# Designing a minibinder against a DUF222 domain-containing protein

The target is a DUF222 domain-containing protein from Streptosporangiales.

Target sequence: MVGNRVMALSDGEAVSALWLVLEQQGSPLDAARLRADEARVAEAAGREDIRAEIGPDEKATPGDAARAALLYLAESDPGTVARAAEIAATGRAERFDPALIGVGALVLIAVRTEFKLERDPEKGWAFKLHHRPMRDSTLGRLISKLIGLYPPP

Starting binder: SEKEEIKERIEKIKKLIEKLDKAYEALEKGEPAEDVLEEAVKALKEENVLGLSDEQIEEFRREASKSRLALVVSIIKLGFKAEFMLFEEEEEAQ

Predicted starting complex, target first:
Amino acid sequence: MVGNRVMALSDGEAVSALWLVLEQQGSPLDAARLRADEARVAEAAGREDIRAEIGPDEKATPGDAARAALLYLAESDPGTVARAAEIAATGRAERFDPALIGVGALVLIAVRTEFKLERDPEKGWAFKLHHRPMRDSTLGRLISKLIGLYPPP
Amino acid sequence: SEKEEIKERIEKIKKLIEKLDKAYEALEKGEPAEDVLEEAVKALKEENVLGLSDEQIEEFRREASKSRLALVVSIIKLGFKAEFMLFEEEEEAQ
């Protein structure tokens, strides 16, 4: 199944697959948006109330966050995720390492694509993190990994 | 022949990927962004395998010239586009 394929990806493969899925879906992967989203994630991850709500500091690698985002995206678009994982598993895409851009920004874009219709434009996803998603949900796991990319304040 | 045409496209895609990889490495080494941008544009024109129009190449130049980060992001986008194309062409060749 798609989930097993995603979890088999190395960190580099998972970040590459995430980029491919977002590109296929027409998500805005330009430098200005990526920088802004990285700043938003870093700000949210630095909030004590959000980290207390998510639980103990959970350290995550870029691959952990990328794989969690891929599992989340596969709930609505398993075919695109499976294809991206297949291409990424060749290992060739790792020569263009998207990790220099910040995996947190990529994960935030993945979540915002799914949440645009339900989010307050002024309060953003940070408000959503304050109202804790269910721990066992794919979104809850994704948010835990996303916050875990950043050191505690 | 069709098979020979596919092989020729595969080789062109591989050359483009190599040139984009070198451009990416040059950025990592701290080479001037303006020089790397011009090498990338040259590569897109010389290896006209992505089918980009002159207008699309100028759009790439405009976006990639905004900052060093914008150039990095633009090269990564092209690299993944070329890798995706290569994967599809290699499947076609089987």

All structures and binding effects here are predictions from evaluating modelled interfaces, not measurements.

## The rim and the aromatic contacts

The first mutant is E63->R + E90->K. Binder E63, in helix 3, grazes target D30 and A31, while E90, in helix 4, forms a salt bridge with target R92. The mutant is predicted to bind far worse and has no reliable pose. A lysine facing R92 may turn attraction into repulsion, but the two charge reversals cannot be separated.

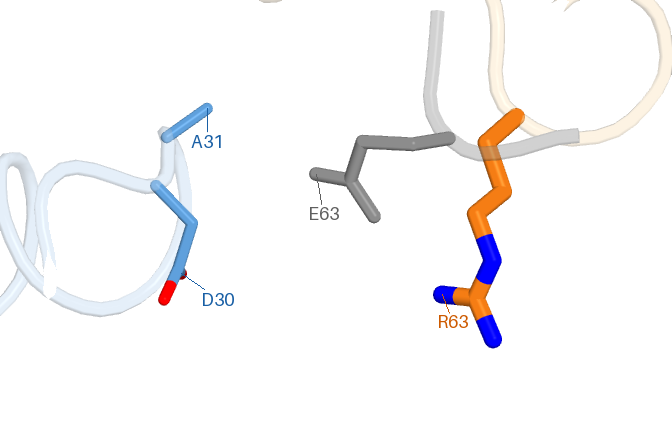
E63->R laid onto the earlier pose near target D30 and A31, with the old side chain gray, the new one orange and target residues blue. In every panel, a dashed line is a polar contact in that particular model; only those that persist from model to model count as bonds in the text.

Y24->K replaces a helix 1 tyrosine that hydrogen-bonds to the backbone of target D97 and rests against target L100. It ranks much lower, with no dependable pose. The starting design may rely on this ring to anchor helix 1.

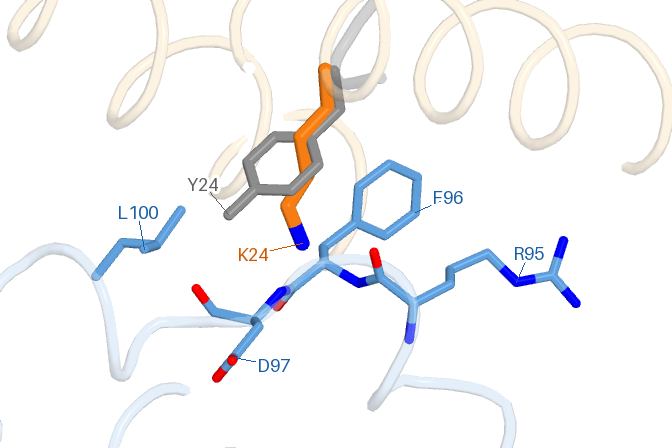
Y24->K laid onto the earlier pose beside target R95, F96, D97 and L100.

E63->T + F80->Y alters the same rim glutamate and a helix 4 phenylalanine surrounded by target S16, W19, L20, A93 and P98. It is predicted to destabilize the complex severely. Without a trustworthy pose, the contacts cannot show which mutation is responsible.

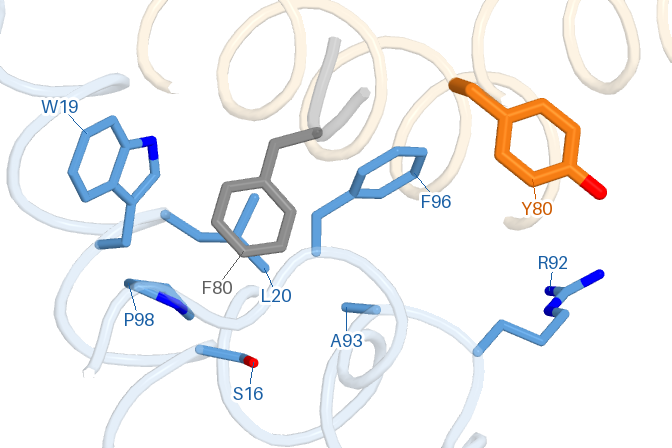
F80->Y laid onto the earlier pose among target S16, W19, L20, R92, A93, F96 and P98.

L86->F + E91->D changes the far end of helix 4, where L86 brushes target R92 and E91 pairs with target R83 near the like-charged target E86. This is expected to be a much weaker binder, again without a credible pose. Added bulk or a shorter acid could be responsible. The starting design remains the incumbent, the best design so far.

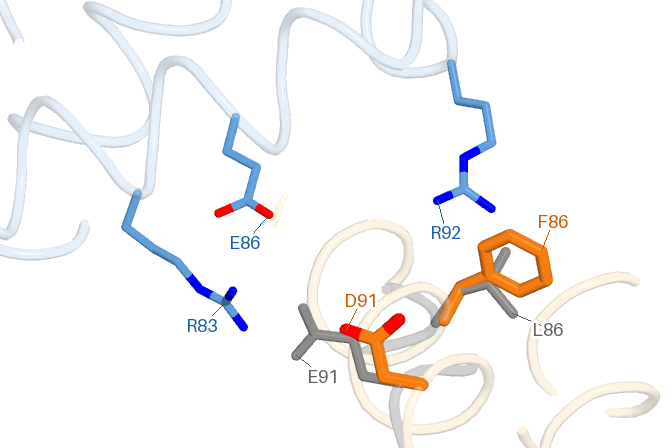
L86->F + E91->D laid onto the earlier pose near target R83, E86 and R92.

## Helix 4 opposite target W19, E23 and R35

In I76->V + K77->R, the original isoleucine contacts target W19 and I101, and the lysine lies against target L29, hydrogen-bonding to its backbone. The pair is predicted to boost binding greatly and becomes the incumbent. V76 now meets target W19 and F96, while R77 lies along target W19, E23 and L29 and forms a salt bridge with E23.

Elsewhere, binder K81 gains a bridge to target E23 and binder E83 one to target R92, while binder Y24 leaves target L100 and binder E91 loses its bridge. The smaller valine and longer arginine may together let the helix settle differently, though neither is tested alone.

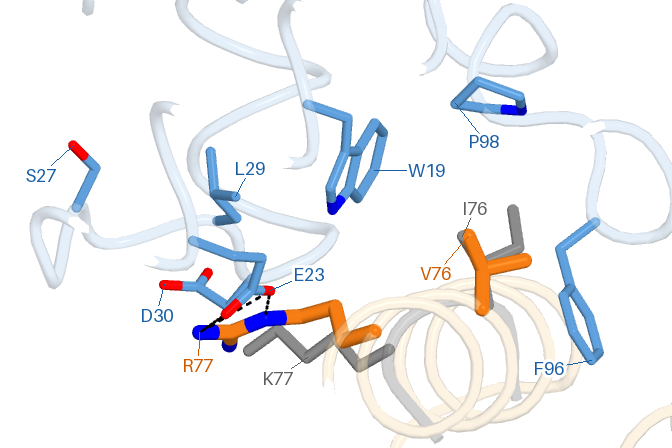
I76->V + K77->R beside target W19, E23, S27, L29, D30, F96 and P98.

L69->E puts an acid where a helix 4 leucine touches target A31 and I101. The mutant ranks higher and takes over as the incumbent. E69 forms a salt bridge with target R35, which apparently outweighs the leucine's hydrophobic contacts.

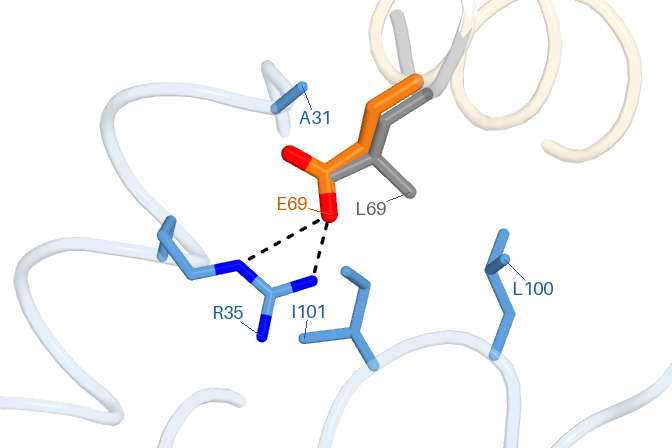
L69->E near target A31, R35, L100 and I101.

E69->R reverses the charge of the residue paired with target R35. It is predicted to diminish binding, so E69 stays. The arginine hydrogen-bonds to the backbone of target L100, but the salt bridge is gone. The order of glutamate, leucine and arginine suggests that charge complementarity with R35 governs this position.

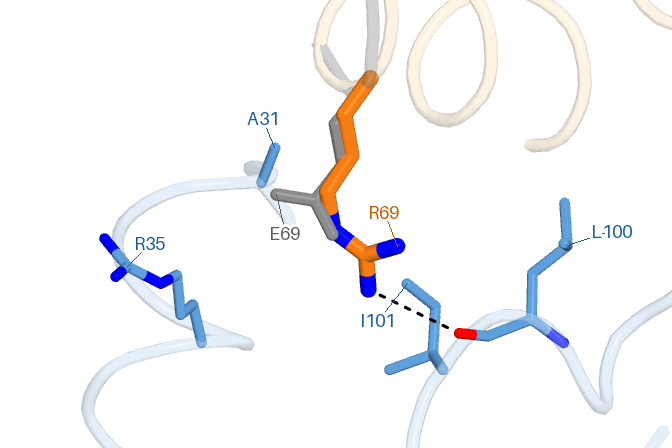
E69->R near target A31, R35, L100 and I101.

## The aromatic core

Y24->K + F84->W revisits the tyrosine, now touching target F96 and D97, and enlarges a helix 4 ring that contacts target L20, Q24, T80, R83 and I87. The mutant is expected to be a stronger binder and becomes the incumbent. K24 hydrogen-bonds to the backbone of target R95 and lies against target F96. W84 keeps most of the old ring's partners, exchanging target T80 for A84, and binder I17 and E83 also gain contact with target F96.

The larger indole may fill its site better, but it cannot be credited separately. Y24->K alone ranked much lower in the starting design, so its effect evidently depends on the surrounding sequence.

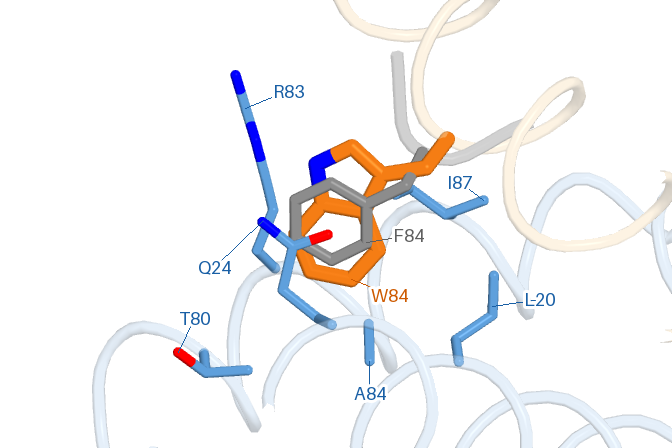
F84->W among target L20, Q24, T80, R83, A84 and I87.

L20->F + F80->Y changes a helix 1 leucine resting on target F96 and the ring enclosed by target S16, W19, L20, A93, F96 and D97. Predicted binding is essentially unchanged, and the incumbent stands. F20 still meets target F96, and Y80 keeps most of its packing while hydrogen-bonding to the backbone of target D97. Tyrosine can therefore fit here, and its earlier result may reflect the accompanying E63->T or the different background.

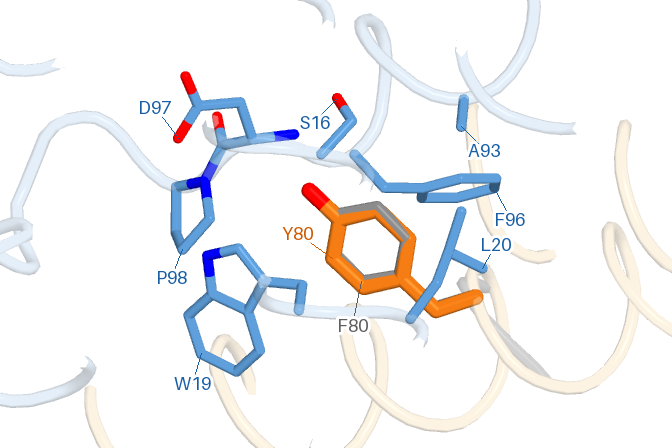
F80->Y among target S16, W19, L20, A93, F96, D97 and P98.

W84->A + F87->E replaces the tryptophan spanning target L20, Q24, R83, A84 and I87, along with the ring one turn on, which covers target R83, E86, I87 and T90. The mutant is predicted to bind far worse, and no convincing pose emerges. It probably gives up too much nonpolar surface while bringing an acid close to target E86.

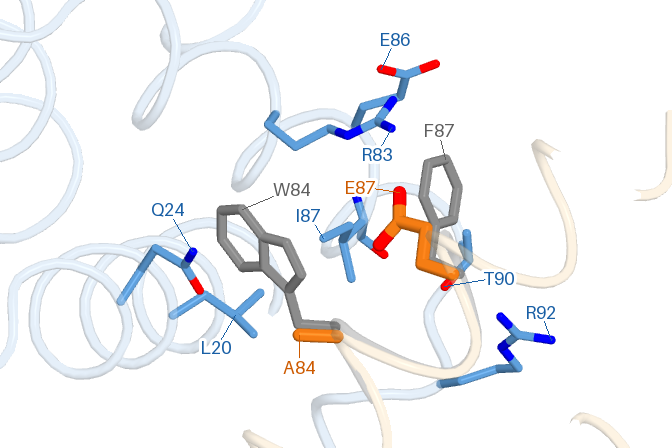
W84->A + F87->E laid onto the earlier pose near target L20, Q24, R83, E86, I87, T90 and R92.

F80->V + E83->Y changes the ring beside target W19 and a helix 4 glutamate that bridges target R92 and R95. It ranks far lower. V80 touches target W19, L20 and E23 but no longer reaches S16, A93, F96 or D97. Y83 hydrogen-bonds to target R95 and the backbone of R92, without either salt bridge. An underfilled pocket and lost charge pairing could both contribute.

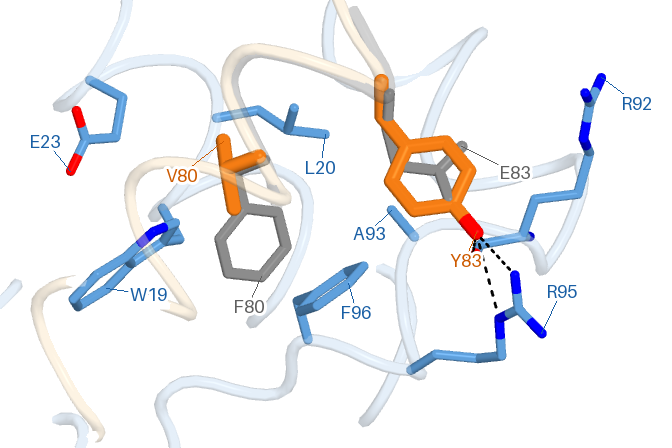
F80->V + E83->Y near target W19, L20, E23, R92, A93, R95 and F96.

## Along helix 4 and its edges

E91->M removes the acid that sits by target R83 and E86. The mutant ranks about level with the incumbent and is not kept. M91 makes no lasting target contact. Perhaps the attraction to R83 and repulsion from E86 had roughly cancelled.

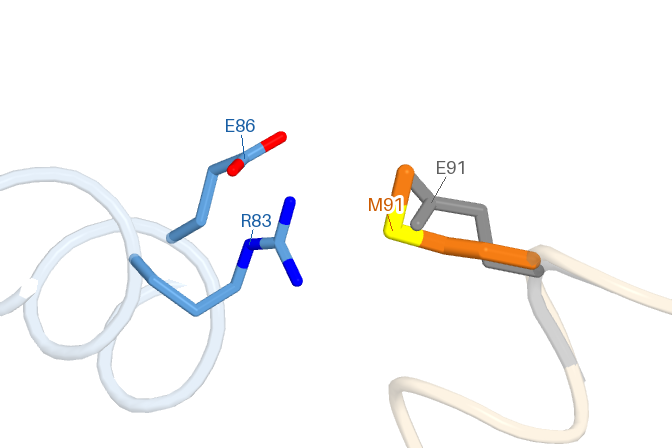
E91->M near target R83 and E86.

R77->K + F87->H changes the arginine paired with target E23 and the ring lying across target R83, E86, I87 and T90. This is expected to be a weaker binder. K77 touches target W19 and L29 but forms no salt bridge, and H87 retains only target E86 and I87. Both smaller side chains seem to give up useful interactions, in unknown proportions.

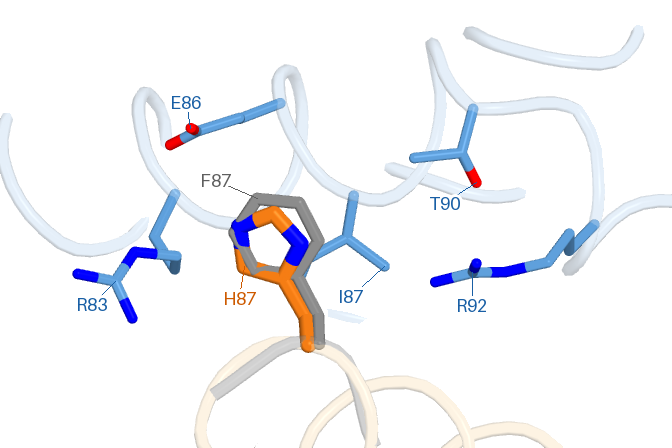
F87->H near target R83, E86, I87, T90 and R92.

L86->M swaps a leucine that leans on target R92. It leaves predicted binding much the same, so leucine is retained. Methionine makes the same contact, suggesting that either aliphatic chain serves at this edge.

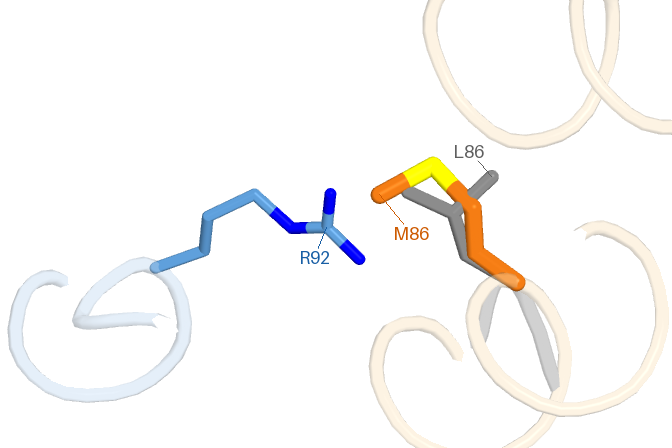
L86->M beside target R92.

K81->Y replaces the lysine that shares target E23 with binder R77. It is predicted to destabilize the complex. Y81 finds no stable partner, and binder I17 loses contact with target R95. The likeliest cause is the missing second salt bridge to E23.

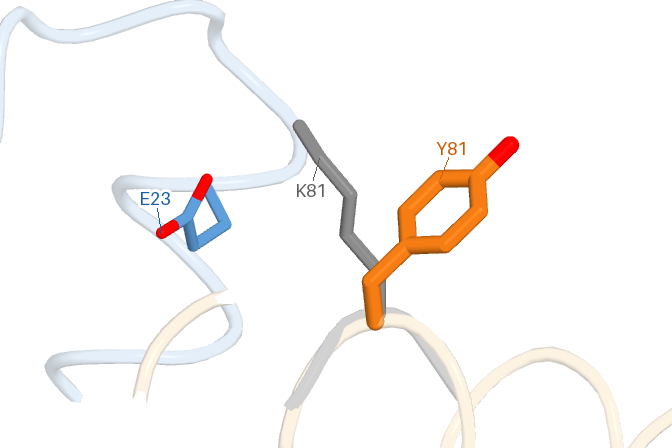
K81->Y beside target E23.

E69->N + K81->H changes the partners of target R35 and E23, with the glutamate also touching target L100. The mutant is predicted to bind much worse and is set aside. N69 only skims target A31 and L100, and H81 holds no steady contact. Losing both salt bridges plausibly explains the drop, in agreement with the single mutants at these positions.

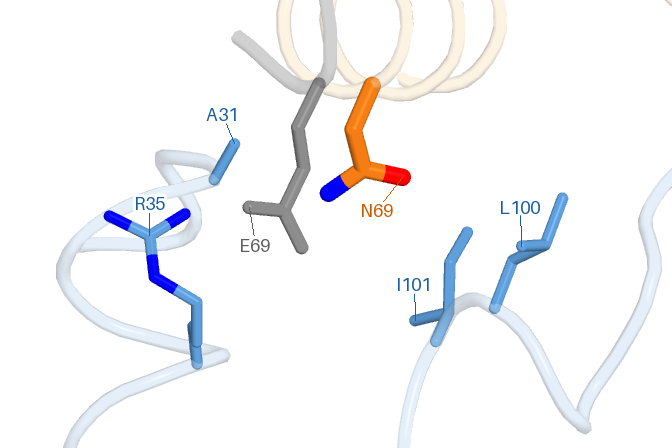
E69->N near target A31, R35, L100 and I101.

## What this target wants from a binder

The best design carries Y24->K + L69->E + I76->V + K77->R + F84->W. It ranks far above the starting design, and its modelled interface is confident.

Final binder: SEKEEIKERIEKIKKLIEKLDKAKEALEKGEPAEDVLEEAVKALKEENVLGLSDEQIEEFRREASKSREALVVSIVRLGFKAEWMLFEEEEEAQ

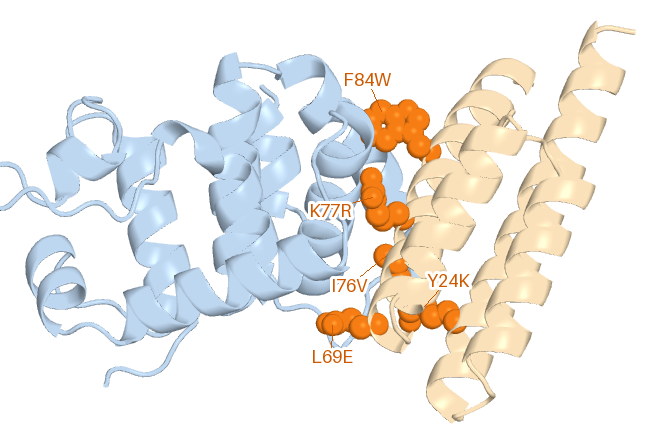
The final complex, with the target pale blue, the binder pale orange and side chains that differ from the start shown as orange spheres.

The predictions favor an interface carried by helix 4, with large aromatic side chains at binder positions 80, 84 and 87. F80 fills the site between target W19, L20 and F96, W84 spans target L20 and I87, and F87 covers target I87 and T90. Binder V73 and V76 extend this nonpolar strip, while I17, L20 and K24 in helix 1 gather around target F96.

Around that core, the predictions favor complementary charges: an acid at binder position 69 for target R35, arginine at 77 and lysine at 81 for target E23, and acids at 83 and 90 for target R92, with E83 also reaching R95. The evidence is clearest for 69 and 81, which were mutated singly. Positions 86 and 91 each tolerate methionine.

The changes to avoid are those accompanying weaker predicted binding: shrinking the core rings, removing the charges at 69 or 81, and placing a positive side chain opposite target R35 or R92. As position 24 shows, a mutation is best judged in the design that will carry it.